# Reading a minibinder interface with plant self-incompatibility S1

The starting design is a 76-residue minibinder that lays its first helix across strands and loops of the target, plant self-incompatibility S1 from Lupinus albus. Its fourth strand lends further contact.

Target sequence: MCSSNKGRVLLLLLVLACLNSSPNHEAEAINILSIVIHNNLPSGSQFYFTSDLVKDKYFLQPGQTFGKLANFEARDCTMVYNYVCAKLFLYDPKTDSGHNKVFWSVRKDGIYRSWDDSNWEKKTGWDSTC

Starting design: MLLSEENKEIITDFLEILYRSKTKSSKAKASIIKETENYIYIRAYDEDDPKNIKEFKLFKKSGSGFDDSFEIFIPQ

Predicted structure:
Amino acid sequence: MCSSNKGRVLLLLLVLACLNSSPNHEAEAINILSIVIHNNLPSGSQFYFTSDLVKDKYFLQPGQTFGKLANFEARDCTMVYNYVCAKLFLYDPKTDSGHNKVFWSVRKDGIYRSWDDSNWEKKTGWDSTC
Amino acid sequence: MLLSEENKEIITDFLEILYRSKTKSSKAKASIIKETENYIYIRAYDEDDPKNIKEFKLFKKSGSGFDDSFEIFIPQ
């Protein structure tokens, strides 16, 4: 003897769907930003940068890396390489939200950004005036 | 005042990058071994030289635990 339970099964599924409805609120746990700058300029290059992450000009030698843990505020930066310079945001909350790590590669032809220290996008070249 | 696991991962990845640059090793590892109200204690080593363990003490700022920067003790 077979009985059809289509009506009861449908009601049970609807009840289960309603019972599993709840507000989702993910924890607001992440408040640390990792900022890293690699100096990938040729040997013998002179390089420094200024930013509110450092007190004065920060000199970084070719092959060296700078790092700072910070909050998610905008970080202006001026980079100086020999006789040229570039201005950029090391982090900009208007465009960079959702990223907790930012990596910069300073190169002879410009300044590159990465979100994973592997995939690079050129953000700017060098200018004669800042 | 305790760090979330996501914040701990950010800190350990960060320290691995810096340790890798300092030691010229691509196999740096870091882990948080202890957390107090004001400090986190971190152990780092190179997988190719695991007997040479370096320990770091990072100061947490009051309030939510962080300000604009952390002090990092970099071993010489």

Along the helix, binder Ile10 and Ile11 meet target Ile32, binder Phe14 covers target Ser34 and Gly67 to Leu69, and binder Asp13 forms a salt bridge with target Lys101.

All structures here are models, and all binding effects are computed from them, not measured. Each mutant is built on and compared with the reference, the best design so far. Mutations always refer to the binder.

## 1. What does L3M + N7I + D67H + F70L do?

Binder Leu3 grazes target Ile32, Asn7 hydrogen-bonds to the target's Ala29 backbone, and Phe70 rests on target Ile32 and Leu69. Binder Asp67 has no steady partner.

The mutant is a poorer predicted binder. The pose shifts, binder Ile7 hardly reaches the target, and Leu70 keeps only target Leu69. Losing a hydrogen bond and aromatic bulk probably both matter.

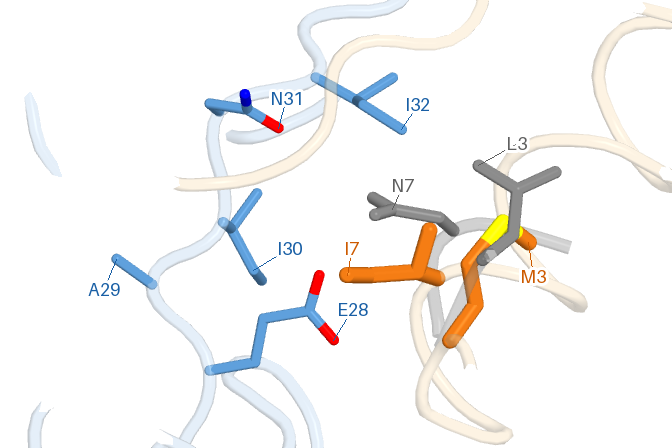
N7I and L3M near target Glu28 to Ile32, with old side chains gray, new ones orange and target residues blue. These views use one predicted model apiece and draw its polar contacts as dashes; only those that persist from model to model count as bonds in the text.

## 2. How does I10V + S21G + D68K + S69E fare?

Binder Ile10 touches target Ile32 and Asn100, and Ser21 hydrogen-bonds to target Thr65. In the fourth strand, Asp68 and Ser69 brush target Leu69.

These mutations are predicted to weaken binding. Binder Val10 still packs in a shifted pose, but the other three positions lose contact. Glycine has no hydroxyl and favors helices poorly, which may contribute.

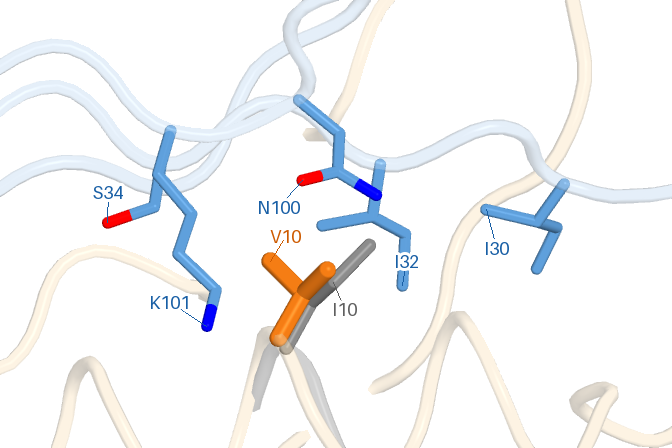
I10V beside target Ile32, Ser34 and Asn100.

## 3. What follows from S4I + N7I + F14Y + D67L?

Binder Ser4 and Asn7 lie by target Ala29, Phe14 covers the target's Gly67 to Leu69 stretch, and Asp67 is unengaged.

This combination comes out behind in the prediction. Binder Tyr14 adds hydrogen bonds to the target backbone, but Ile7 cannot make the old one, and the shifted pose takes binder Leu18 off target Gly67. The losses apparently outweigh the gains.

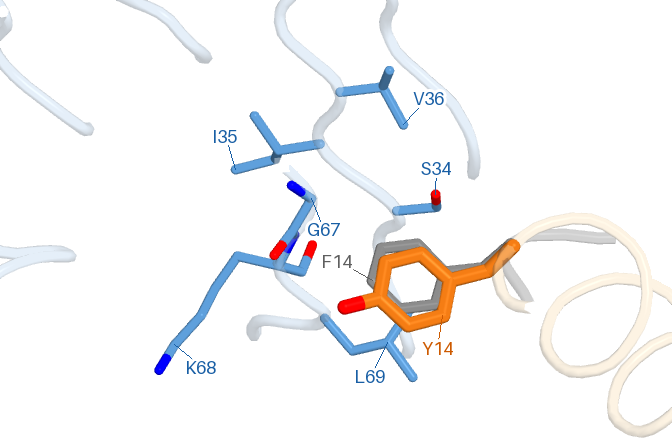
F14Y among target Ser34, Gly67, Lys68 and Leu69.

## 4. What is the effect of I11M + S21T?

Both sites are helical: binder Ile11 leans on target Ile32, and Ser21 bonds to target Thr65.

The pair is predicted to be severely damaging. Binder Met11 reaches target Leu69 as well, while Thr21 touches target Thr65 without hydrogen-bonding. The pose shifts, but the contacts hardly explain so large a drop.

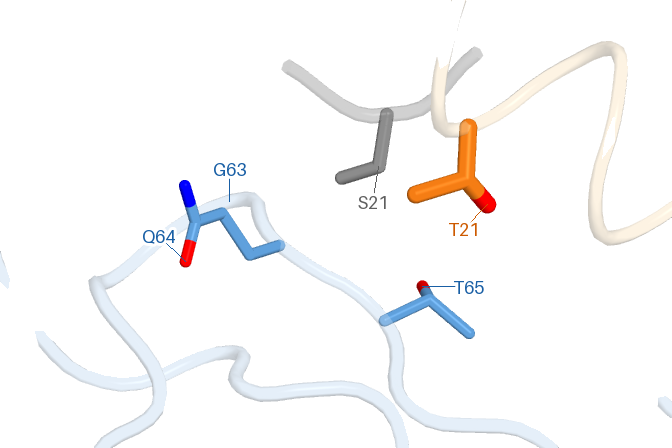
S21T beside target Gly63, Gln64 and Thr65.

## 5. Where does N7W + S21T + D67Q + D68Y lead?

Binder Asn7 and Ser21 supply hydrogen bonds near opposite ends of the helix, while Asp67 and Asp68 contribute little.

Binding is predicted to be greatly impaired. No reliable pose emerges, so any cause is conjecture, though tryptophan may be too bulky beside the target loop.

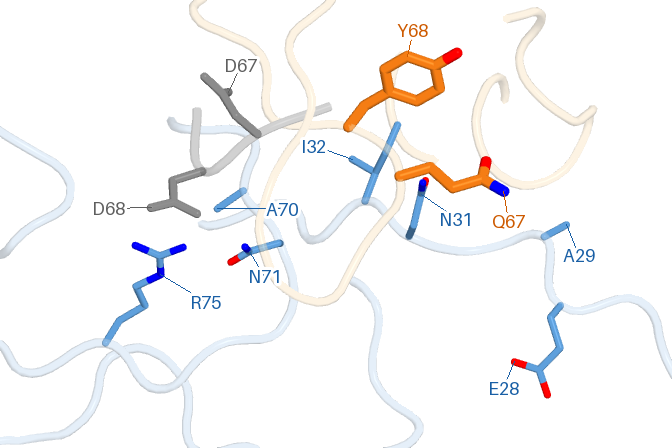
D68Y and D67Q laid onto the reference pose, near target Asn31, Ala70, Asn71 and Arg75.

## 6. What happens with N7D + F14H + D67I + S69T?

Binder Asn7 bonds to the target's Ala29 backbone, and Phe14 packs without hydrogen bonds. Binder Asp67 is free, and Ser69 skims target Leu69 and Ala70.

The mutant is a better predicted binder and becomes the reference. Binder Asp7 bonds to the backbone of target Ile30 and Ile32. His14 keeps the ring packing and bonds to target Ser34 and the target's Lys68 backbone.

Binder Ile67 meets target Ile30, Thr69 meets target Lys68 and Ala70, and the unchanged Asp68 pairs its backbone with target Asn71. Satisfying exposed polar groups plausibly helps, but no single mutation can take the credit.

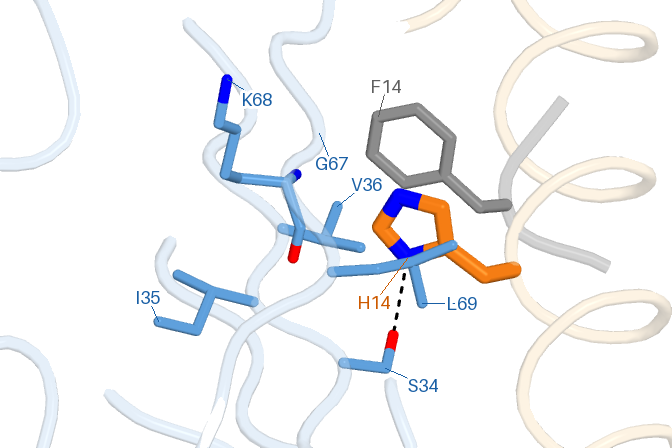
F14H among target Ser34, Gly67, Lys68 and Leu69.

## 7. How does S4T + L18M + D68L + F70V compare?

Binder Ser4 grazes the target loop, and Leu18 covers target Gly67. Binder Asp68 and Phe70 pair their backbones with target Asn71 and Leu69, and Asp68 forms a salt bridge with target Arg75.

The set is predicted to impair binding. Binder Met18 spreads over target Thr65 to Gly67, but Leu68 and Val70 give up the strand's bonds, the likely cost.

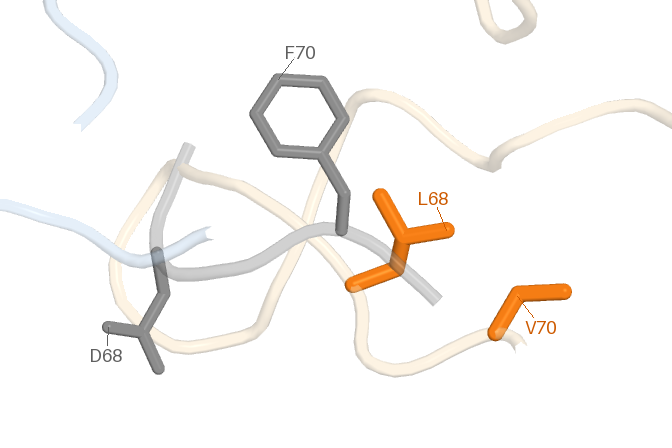
D68L and F70V with the old binder laid onto the new pose, and no target residue close enough to draw.

## 8. What does I10V + I17T change?

Binder Ile10 packs against target Ile32, Asn100 and Lys101, and Ile17 against target Phe103.

Predicted binding weakens. In a different pose, binder Val10 sits on target Ile30, and Thr17 hydrogen-bonds to target Lys101. Trimming both isoleucines may leave too little nonpolar surface to hold the helix in place.

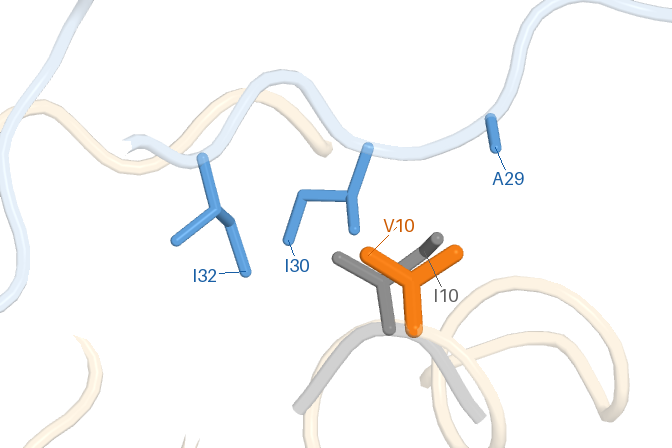
I10V near target Ala29, Ile30 and Ile32, with the old binder laid onto the new pose.

## 9. What comes of L3K + E9R + I10M + F70M?

Binder Leu3, Ile10 and Phe70 all touch target Ile32, while Glu9 has no steady partner.

The mutant falls far behind in the prediction. The pose shifts, none of the new residues packs on target Ile32, and binder Asp7 loses its bond there. Dismantling this hydrophobic cluster is the probable cause.

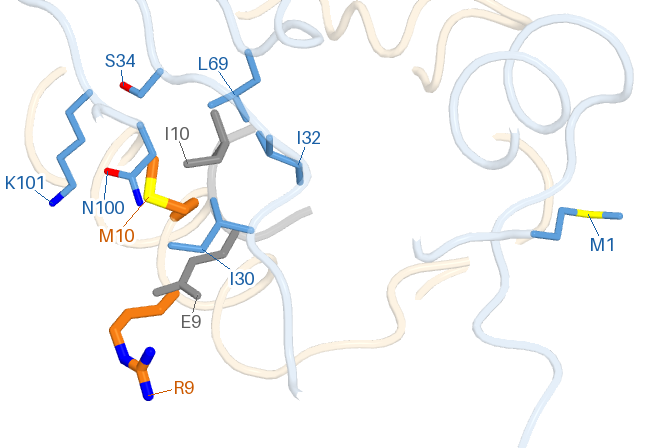
I10M and E9R near target Ile32, Ser34, Asn100 and Lys101.

## 10. How does I10L + D68S perform?

Binder Ile10 lies between target Ile32 and Lys101, and Asp68 holds target Asn71 and Arg75.

The pair is predicted to be damaging. Binder Leu10 still packs, but Ser68 makes no steady contact, and the shifted pose loosens other contacts with target Ile32. Uncharged serine cannot replace the salt bridge, which may explain part of this.

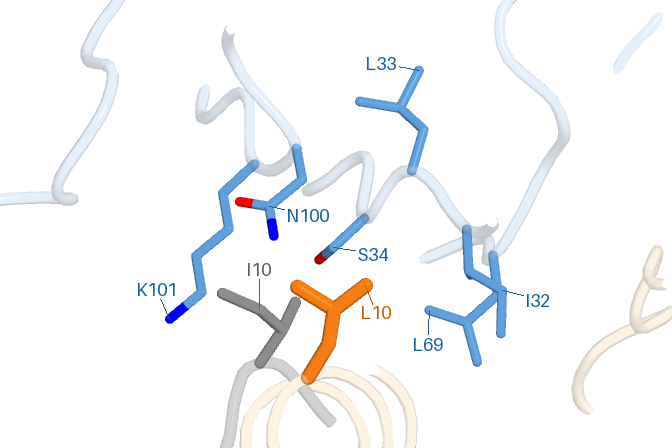
I10L beside target Ile32, Ser34 and Asn100.

## 11. What results from E9A + L18R?

Binder Glu9 does not engage the target, and Leu18 rests on target Gly67.

This is a far poorer predicted binder. Binder Arg18 forms a salt bridge with target Glu28, but in a different pose. A long, charged side chain probably suits the flat glycine surface badly.

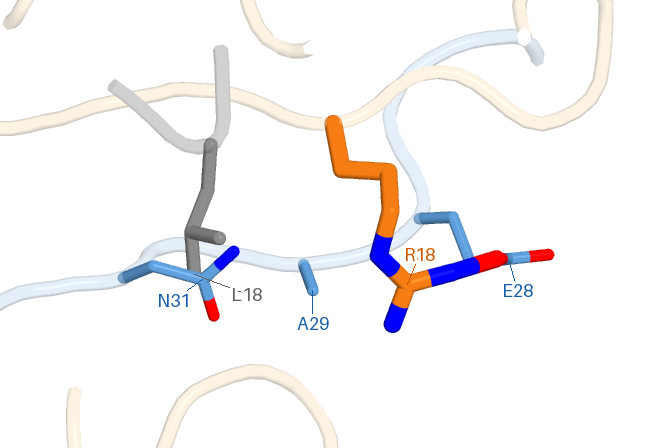
L18R near target Glu28, Ala29 and Asn31, with the old binder laid onto the new pose.

## 12. What difference does E6A + G63V make?

Binder Glu6, in the helix, just reaches target Asn100. Binder Gly63, in the third strand, has no steady target contact.

The pair is predicted to be advantageous and is carried into the reference. Binder Ala6 packs on target Ile30, and Asp68 gains a backbone hydrogen bond to target Arg75. Val63 stays off the interface. Alanine may suit its nonpolar neighbor, and valine may steady the strand, but their effects cannot be separated.

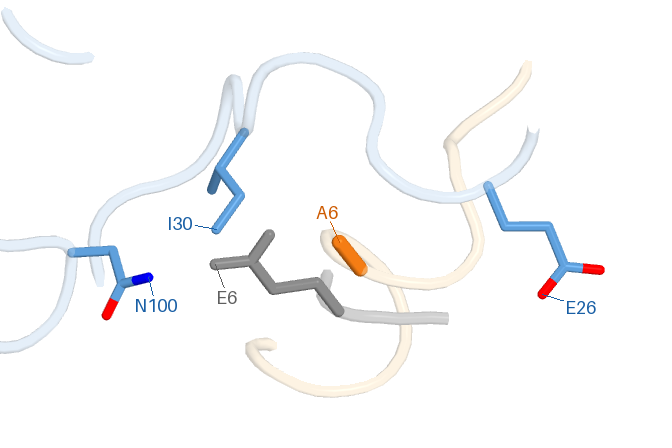
E6A near target Glu26, Ile30 and Asn100.

## 13. How does L3Y + I11V turn out?

Binder Leu3 now packs on target Ile32, and Ile11 on target Leu69.

These mutations are predicted to weaken binding sharply, leaving no dependable pose. Tyrosine may crowd one contact while valine underfills the other.

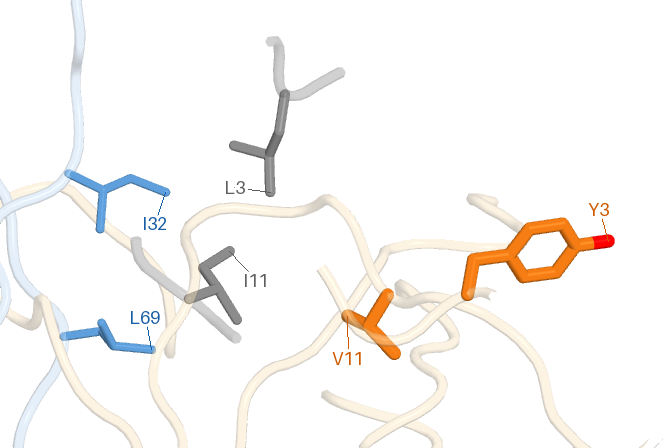
I11V and L3Y laid onto the reference pose, near target Ile32 and Leu69.

## 14. What does S4R + I11V + L18Y + S21Y bring?

Binder Ser4, Ile11, Leu18 and Ser21 contact target Glu28, Leu69, Gly67 and Thr65, respectively.

The prediction puts this mutant far behind, and its placement is uncertain. Two tyrosines may overfill the space beside the target strand, though valine at position 11 is also suspect.

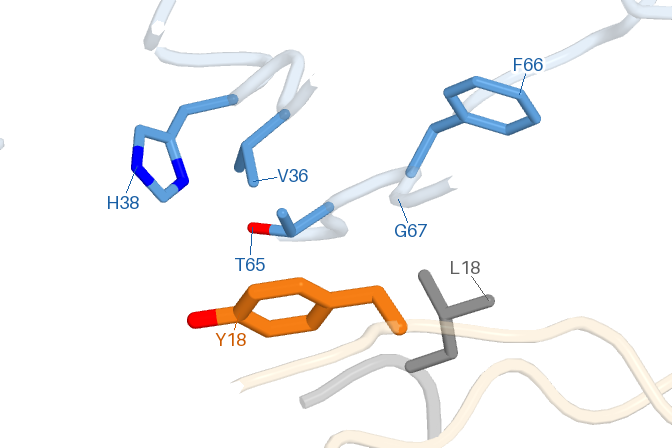
L18Y near target Val36, His38, Thr65 and Gly67.

## 15. What happens with M1Y + S21R + F70Y + E71R?

Binder Met1 brushes target Asn31, Ser21 bonds to target Thr65, and Phe70 covers target Ile32 and Leu69. Binder Glu71 forms a salt bridge with target Lys68.

The set is predicted to be heavily damaging, and the model cannot place it with confidence. Reversing the charge that faces target Lys68 is one plausible reason.

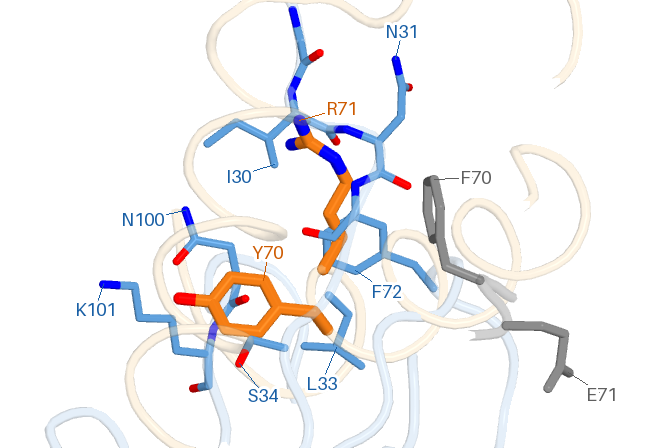
F70Y and E71R laid onto the reference pose, near target Ile30, Ile32 and Phe72.

## 16. How does L3N + A6V + I11V + F70Y fare?

Binder Leu3, Ala6, Ile11 and Phe70 make nonpolar contacts across target Ile30, Ile32 and Leu69.

It is a much poorer predicted binder, without a trustworthy pose. Asparagine and tyrosine bring polar groups to a hydrophobic patch, which may be costly.

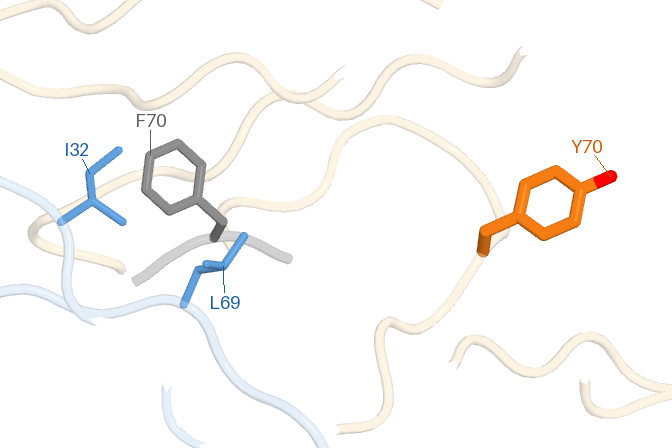
F70Y laid onto the reference pose, beside target Ile32 and Leu69.

## 17. What is the effect of D7N + I10L + H14F + F70L?

Binder Asp7 bonds to the backbone of target Asn31 and Ile32, and His14 to target Ser34 and Lys68. Binder Ile10 and Phe70 pack on target Ile32.

Binding is predicted to be strongly impaired. Binder Asn7 still bonds to target Asn31, but Phe14 makes no hydrogen bonds and Leu70 loses contact. The strand's backbone bonds to target Asn71 also vanish, suggesting that helix and strand support each other.

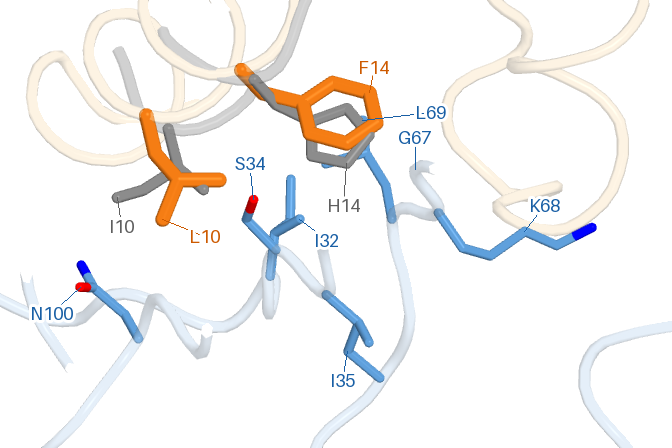
H14F and I10L near target Ile32, Ser34, Lys68 and Leu69.

## The design and its lessons

The best design is mutant 12, carrying E6A + N7D + F14H + G63V + D67I + S69T. It is a far better predicted binder than the start, with a confidently modelled interface.

Final sequence: MLLSEADKEIITDHLEILYRSKTKSSKAKASIIKETENYIYIRAYDEDDPKNIKEFKLFKKSVSGFIDTFEIFIPQ

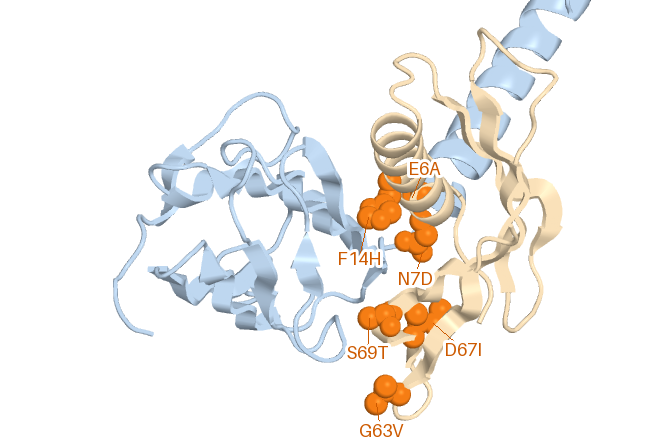
The final complex, with the target pale blue, the binder pale orange and side chains that differ from the start as orange spheres.

Every mutant combines mutations, so preferences at individual positions are inferences. The predictions favor a hydrophobic core around target Ile32 and Leu69, supplied by binder Leu3, Ile10, Ile11 and Phe70. Binder Ile17 and Leu18 extend it to target Phe103 and Gly67, and small Ala6 fits against target Ile30.

Around this core, they favor compact hydrogen-bonding side chains: binder Asp7 for the target's loop backbone, His14 for target Ser34 and the Lys68 backbone, and Ser21 for target Thr65. The binder's fourth strand should pair with the target backbone at Leu69 and Asn71, and acidic Asp13, Asp68 and Glu71 should face target Lys101, Arg75 and Lys68, respectively.

The predictions argue against nonpolar residues at binder position 7, bulky replacements at 18 or 21, and removing the acids at 68 and 71. Even conservative swaps at 10, 11 and 70 appear only in poorer predicted binders, so side-chain shape seems to matter as well as hydrophobicity.